The target is a DUF2087 domain-containing protein.

Target sequence: MSQKERNVADLFSGGRLIAVPRRAARREQLLAHLAETLFEEGRAYTEPEVNDALRTVHDDCSALRRYLITSGLLTRTRDGSSYRRPDTGESAIPGTTPAA

Starting minibinder sequence: MKEILDKNIEVELMENINGELVLLIYDKKTGSLLAYGIVADKPLIDFVYKNEKGKDESKTYSASEIMKLFKKSFKKSKSKHYSIFKKLVKKEEQ

Computed backbone of the complex, before any changes:
């Protein structure tokens, strides 16, 4: 049993997130789990769609959304019209945004 | 952005899973993440914050502009990543 999977399970109660961890390592494990379970690679979402997906597990969806972006697991357009989980071979670094 | 600059804030610099330097701005009293930017090692930063309509909005700033905006808060940050950020500001000024 991987330590990663045990740590994520401990963060949930009744399918809902108890709290967003303050420790970066624990938070990164949670964020990876959320990205993998809630979002399809390469698919574009609006900000309300991202919020709706995150709200299924946590009421403060905006904090989670911002963490997913800062972690590199989601990207957003500059005008916020589109959020995206990068494909496996695509960079998530905003300052070096891949060519369209 | 003015609303954030008027608040009592805490600035954090950290490295994300892609090895990118990220800038995080918290409300010191609540711990809420008010704004962020992914810095990496580039001179321009897309800084994201809540706009007047309540949605997240991006605006591009240089590293030196960010340093000037948050000057007092950066002085309180003692992370190792702060020295990396200062090098970006110095590079930009050359």
């Amino acid at each position: 049993m991987s330590q990663k999977e045990r740590n994520v399970a401990d963060l949930f109660s009744g399918g809902r997130l108890i709290a967003v961890p303050r420790r970066a390592a624990r938070r990164e494990q949670l964020l990876a789990h959320l990205a993998e379970t809630l979002f399809e690679e390469g698919r574009a979402y609006t900000e309300p769609e991202v919020n709706d997906a995150l709200r299924t597990v946590h009421d403060d969806c905006s904090a989670l959304r911002r963490y997913l972006i800062t972690s590199g697991l989601l990207t957003r357009t500059r005008d916020g019209s589109s959020y995206r989980r990068p494909d496996t071979g695509e960079s998530a670094i905003p300052g070096t945004t891949p060519a369209a | 952005m003015k609303e954030i600059l008027d608040k009592n804030i805490e600035v954090e610099l950290m490295e994300n899973i892609n090895g990118e330097l990220v800038l995080l701005i918290y409300d010191k009293k609540t711990g809420s993440l008010l704004a962020y930017g992914i810095v990496a090692d580039k001179p321009l930063i897309d800084f994201v914050y809540k706009n007047e309509k309540g949605k997240d909005e991006s605006k591009t700033y240089s590293a030196s502009e960010i340093m000037k905006l948050f000057k007092k808060s950066f002085k309180k940050s003692k992370s190792k990543h702060y020295s990396i950020f200062k090098k970006l500001v110095k590079k930009e000024e050359q």

Every structure and outcome here is a computed prediction, with no binding measurement behind it.

What happens if the binder's aspartate 56 changes to lysine and glutamate 57 to aspartate? On strand 5, Asp56 forms salt bridges with target Arg65 and Arg66 and a backbone hydrogen bond with Arg76, but lies near the like-charged Glu47. Binder Glu57 only grazes Arg76. Predicted affinity falls, and the starting design remains the incumbent. The candidate has no reliable placement on the target, plausibly because lysine brings positive charge to two arginines, though the mutations are not separated.

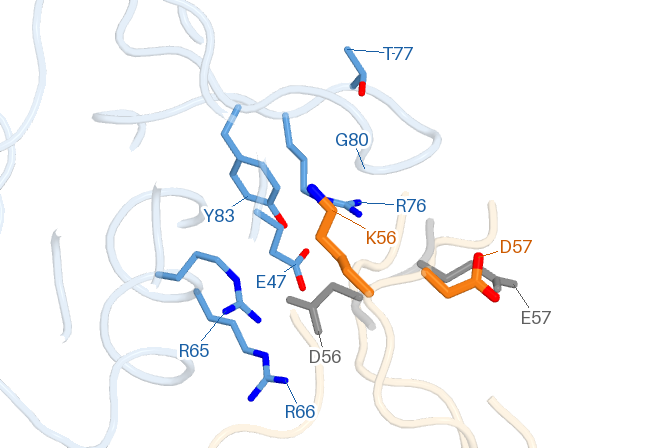
Aspartate 56 to lysine and glutamate 57 to aspartate are overlaid on the earlier pose, with old side chains gray, new ones orange and target residues, including Arg65, Arg66 and Arg76, blue. The close-ups each come from a single predicted structure, whose polar contacts are dashed; the discussion ignores those that don't recur across predictions.

What about methionine 14 to glutamate, at a strand 1 position with no lasting target contact? Predicted affinity rises sharply, and this candidate becomes the incumbent. Glu14 makes a salt bridge with target Arg27, probably turning an idle position into an anchor. Elsewhere, binder Tyr26 gains packing and a hydrogen bond with target Tyr67, and binder Ser32 a hydrogen bond with target Asp60, while binder Val48 eases off target Arg76.

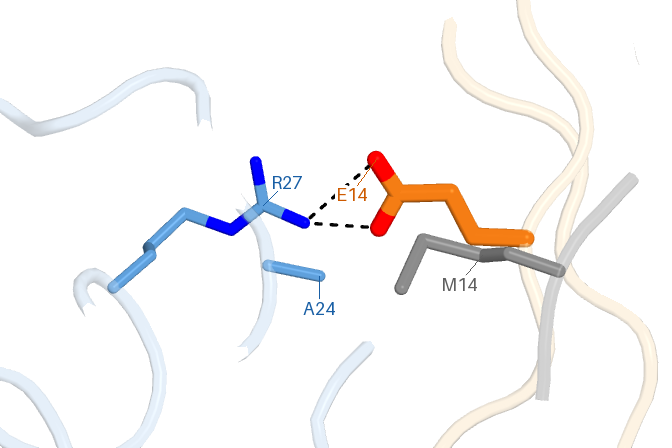
Methionine 14 to glutamate is shown with target Ala24 and Arg27.

How does the binder fare with glutamate 14 to methionine and serine 58 to isoleucine? Glu14 pairs with target Arg27, while Ser58 brushes target Arg76 and Arg78. The candidate ranks far lower. No dependable complex emerges. Losing the salt bridge is a likely cause, but the starting design docks with Met14, so the isoleucine may contribute.

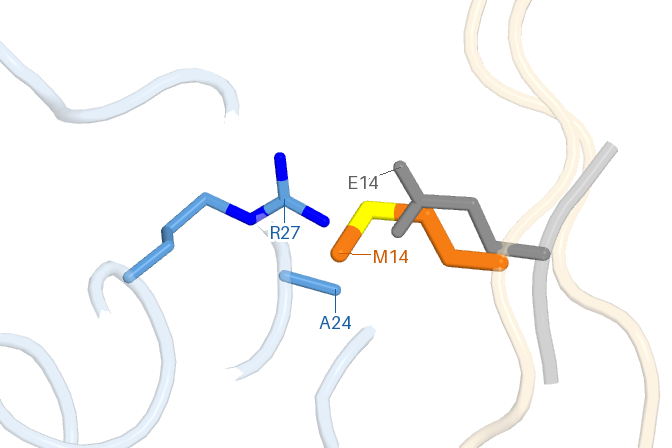
Glutamate 14 to methionine is overlaid on the earlier pose beside target Ala24 and Arg27.

What follows from lysine 55 to glutamate with aspartate 56 to lysine? Binder Lys55 lightly touches target Glu47, and Asp56 bridges to target Arg65 and Arg66 while making backbone hydrogen bonds with Glu47 and Arg76. The calculation strongly disfavors the pair. It finds no convincing binding arrangement. These neighbors still carry one charge of each sign, which suggests that where the charges sit matters more than their sum.

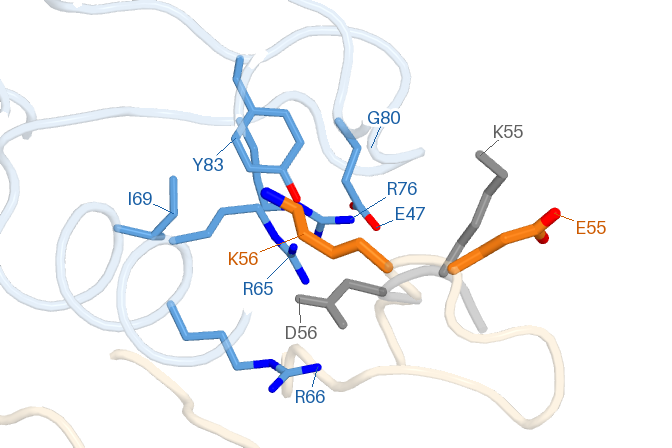
Lysine 55 to glutamate and aspartate 56 to lysine are superimposed on the earlier pose near target Glu47, Arg65 and Arg66.

What does tyrosine 36 to valine do? From strand 3, the binder's ring rests against target Arg66, Ile69 and Thr70. The mutation is predicted to be damaging. Valine still reaches Arg66 and Thr70 but misses Ile69, and binder Asn16, Ile17 and Leu24 each lose some packing. New contacts from binder Ile38, Val48 and Ser58 apparently cannot make up for a broad aromatic surface.

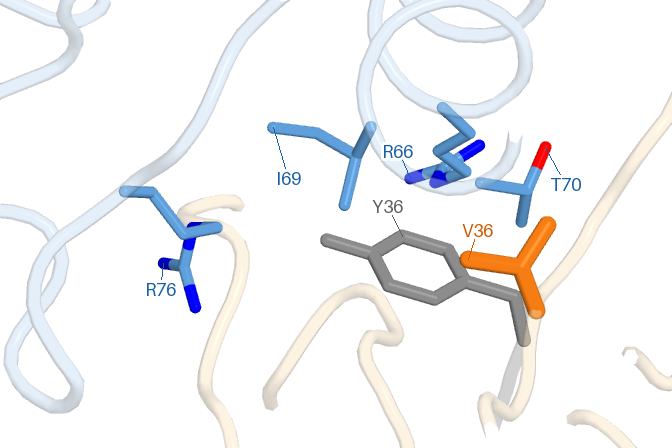
Tyrosine 36 to valine appears with target Arg66, Ile69 and Thr70.

Suppose glutamate 12 changes to aspartate and aspartate 46 to proline: what then? Binder Glu12 skims target Arg22, and Asp46, on strand 4, forms a salt bridge with target Arg78. Predicted affinity falls steeply. The binder's position becomes uncertain. Proline is the likelier culprit, since it removes both the charge and a backbone hydrogen bond donor from a strand, but it is not tested alone.

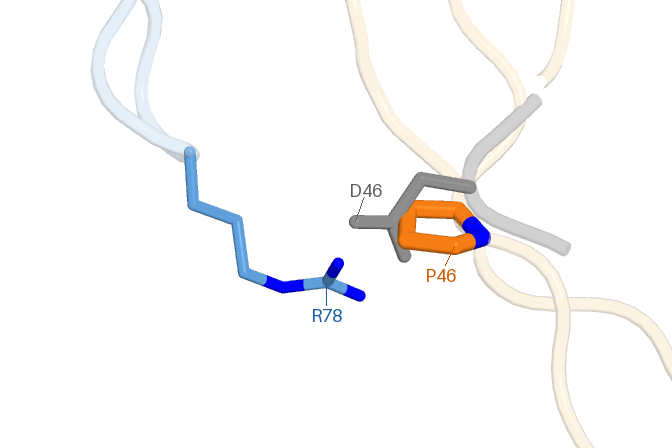
Aspartate 46 to proline is laid onto the earlier pose beside target Arg78.

Where does valine 22 to glutamine rank? This strand 2 valine sits against target Thr70. The candidate ranks lower than the incumbent. Glutamine keeps that contact, yet packing is lost between binder Asn16, Ile17 and Tyr26 and target Ser71, Leu73 and Tyr67, respectively. A longer, polar side chain may unsettle the surrounding fit.

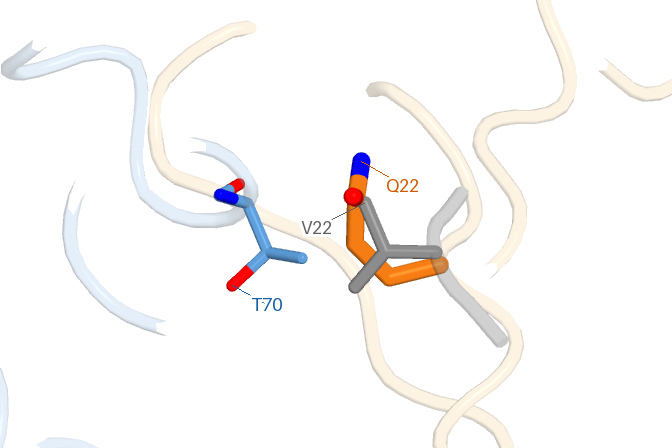
Valine 22 to glutamine is drawn with target Thr70.

What is the effect of lysine 55 to aspartate, given the lysine's faint contact with target Glu47? The calculation disfavors it. Asp55 puts negative charge close to Glu47, and the likely repulsion seems to outweigh a new salt bridge between binder Glu12 and target Arg22.

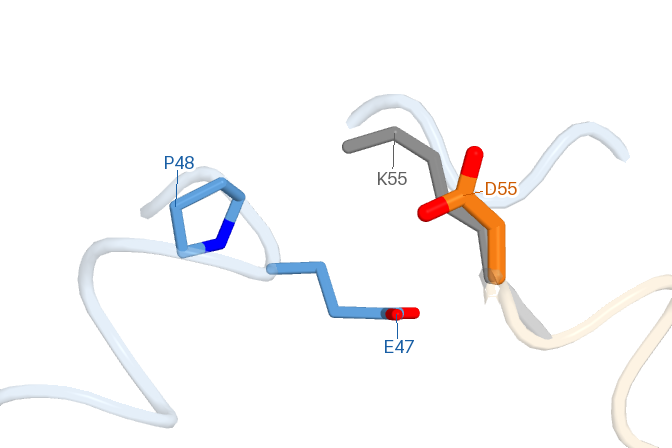
Lysine 55 to aspartate is shown near target Glu47 and Pro48.

How about valine 48 to leucine with threonine 60 to tyrosine? Binder Val48 just reaches target Arg76, and Thr60 hydrogen-bonds to target Arg78. Together they are predicted to be severely damaging. Leu48 makes only glancing contact with target Arg66 and Arg76, Tyr60 trades the hydrogen bond for packing, and binder Asp56 loses its backbone hydrogen bonds to the target. Added bulk at either position may displace strand 5.

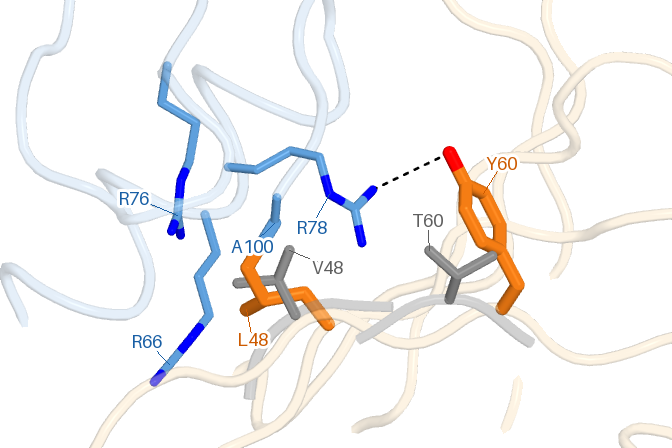
Valine 48 to leucine and threonine 60 to tyrosine appear with target Arg66, Arg76 and Arg78.

What comes of alanine 35 to aspartate and threonine 60 to valine? Ala35, on strand 3, scarcely meets target Arg66, while Thr60 has its hydrogen bond to target Arg78. There is a large fall in predicted affinity. Without a trustworthy docked structure, the cause stays open: valine lacks threonine's hydroxyl, and aspartate may fit poorly in the space of an alanine.

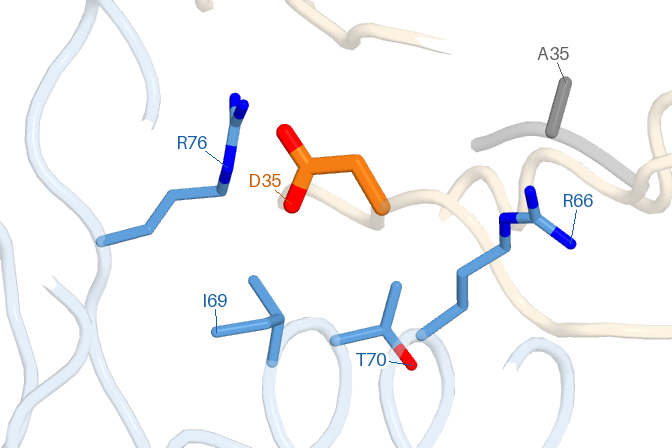
Alanine 35 to aspartate is overlaid on the earlier pose near target Arg66, Ile69 and Thr70.

How does the calculation treat glutamate 12 to aspartate with asparagine 16 to glutamine? Binder Glu12 grazes target Arg22, while Asn16 hydrogen-bonds to the backbone of target Thr70 and leans on Ser71. The pair is predicted to be tolerated, ranking about level, and the incumbent stays. Gln16 preserves the hydrogen bond and packs against Thr70, which may be enough. Asp12 has no stable contact, binder Ile17 leaves target Leu73, and binder Tyr26 loses its hydrogen bond.

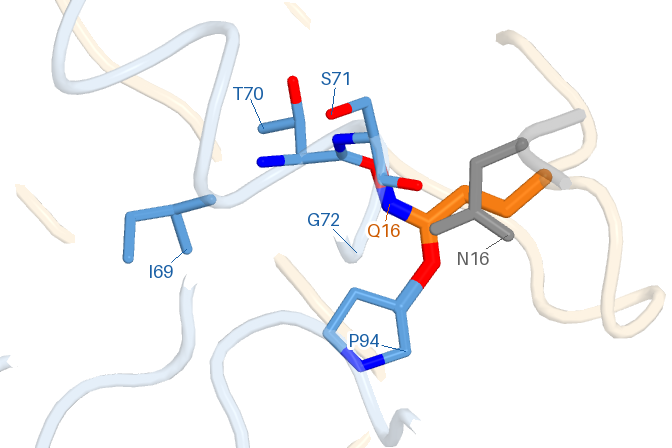
Asparagine 16 to glutamine is drawn with target Thr70 and Ser71.

What should we expect from leucine 34 to isoleucine and lysine 50 to glutamate? Both binder residues, on strands 3 and 4, make marginal contact with target Arg66. The calculation favors this candidate, and both mutations pass into the new incumbent. Ile34 remains marginal, whereas Glu50 forms a salt bridge with Arg66. Replacing a like charge with an opposite one is the probable reason, although neither mutation is isolated.

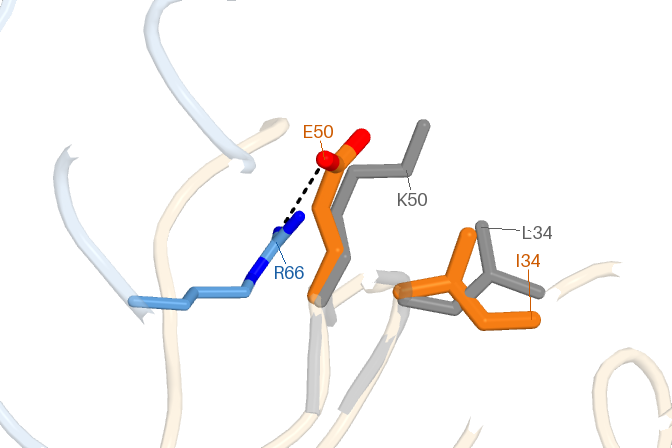
Leucine 34 to isoleucine and lysine 50 to glutamate are shown with target Arg66.

What happens with aspartate 46 to glutamate, where the binder's aspartate pairs with target Arg78? Predicted affinity is essentially unchanged, and the incumbent keeps Asp46. Glutamate retains the salt bridge and adds packing against Arg78, suggesting that charge matters more here than length.

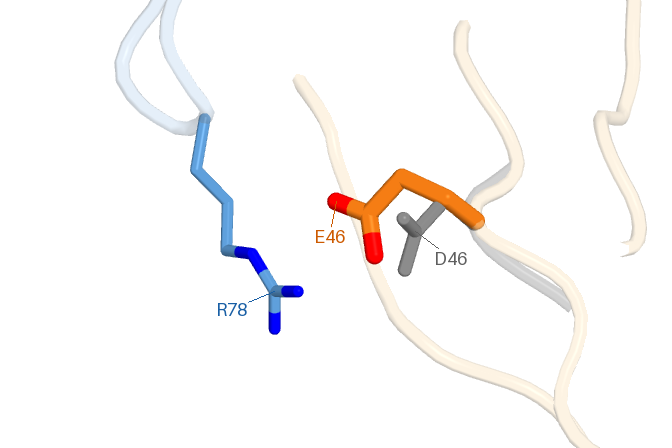
Aspartate 46 to glutamate appears beside target Arg78.

How does a binder loop respond to serine 32 to lysine and leucine 33 to aspartate? Ser32 hydrogen-bonds to target Asp60, and Leu33 nestles against target Ala63, Arg66 and Tyr67, with a backbone hydrogen bond to Arg66. This candidate ranks much lower. Salt bridges do form, from Lys32 to Asp60 and from Asp33 to Arg66. However, Asp33 lies near the like-charged Asp60 and packs only against Ala63, binder Tyr26 loses target Tyr67, and binder Glu10 loses its bridge to target Arg22. The new charge pairs probably cannot repay the lost hydrophobic fit.

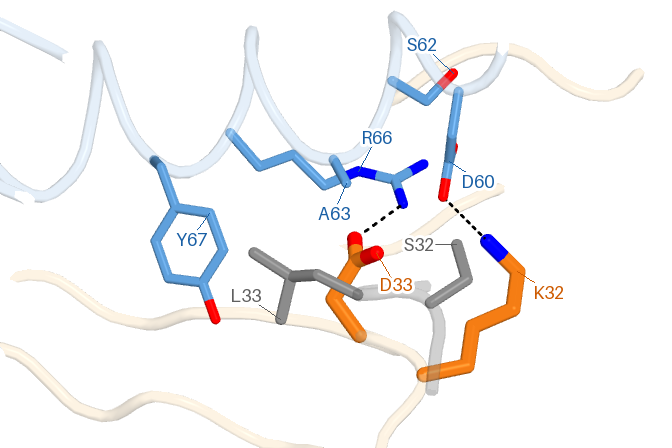
Serine 32 to lysine and leucine 33 to aspartate are drawn with target Asp60, Ala63, Arg66 and Tyr67.

What of lysine 55 to phenylalanine, at a position that only brushes target Glu47? The mutation is predicted to be highly damaging. No clear binding geometry results, and so slight a contact does not explain so large an effect. Since aspartate also ranks lower here, lysine may help through its positive charge near Glu47 or by supporting the binder's fold.

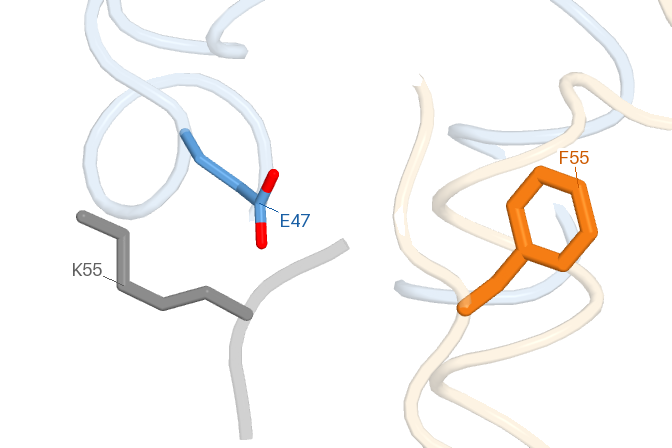
Lysine 55 to phenylalanine is superimposed on the earlier pose beside target Glu47.

Where do tyrosine 36 to threonine and aspartate 46 to threonine leave the binder? Tyr36 covers target Arg66, Ile69 and Thr70, and Asp46 bridges to target Arg78. Predicted affinity falls. Like valine before it, Thr36 misses Ile69, and binder Leu24 again comes off Thr70. Thr46 has no persistent target contact. Both losses plausibly count, despite a new hydrogen bond from binder Ser58 to target Arg76.

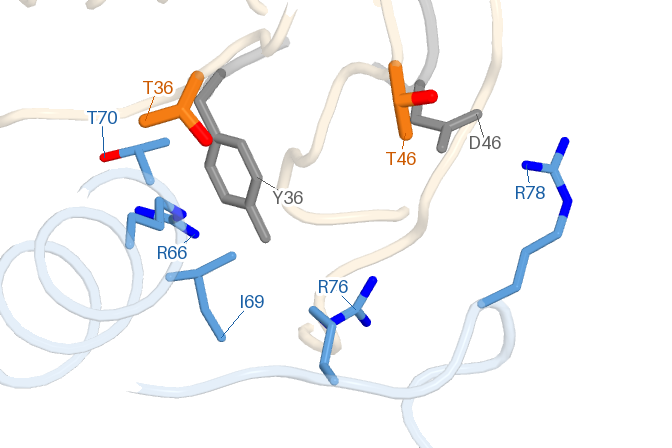
Tyrosine 36 to threonine and aspartate 46 to threonine appear with target Arg66, Ile69, Thr70 and Arg78.

The best design overall carries methionine 14 to glutamate, leucine 34 to isoleucine and lysine 50 to glutamate. It ranks far higher than the start, and its interface is modelled with confidence.

Final sequence: MKEILDKNIEVELEENINGELVLLIYDKKTGSLIAYGIVADKPLIDFVYENEKGKDESKTYSASEIMKLFKKSFKKSKSKHYSIFKKLVKKEEQ

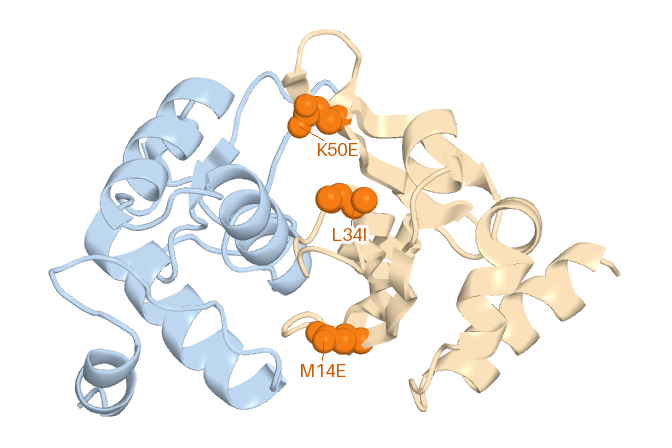
The whole final complex shows the target in pale blue and the binder in pale orange, with side chains that differ from the start as orange spheres.

The predictions favor a binder that meets this target's arginines with well-placed acids: Glu14 for target Arg27, Glu50 for Arg66, Asp56 for Arg65 and Arg66, and either aspartate or glutamate at binder position 46 for Arg78. Binder Glu10 adds a modelled bridge to target Arg22. Against the target helix bearing Arg66, Tyr67, Ile69 and Thr70, they favor hydrophobic and aromatic side chains, namely binder Val22, Leu24, Tyr26, Leu33 and Tyr36. Hydrogen bonds complete the fit, from an amide at binder position 16 and from the small, polar Ser32 and Thr60.

The predictions disfavor shrinking binder Tyr36, putting glutamine at 22 or replacing Lys55. Candidates with lysine at 56, proline at 46, or tyrosine or valine at 60 also rank lower, though each carries a second mutation. Acids are not favored everywhere: they are best kept away from target Glu47 and Asp60 unless, as at binder Asp56, they can pair with arginines without giving up hydrophobic packing.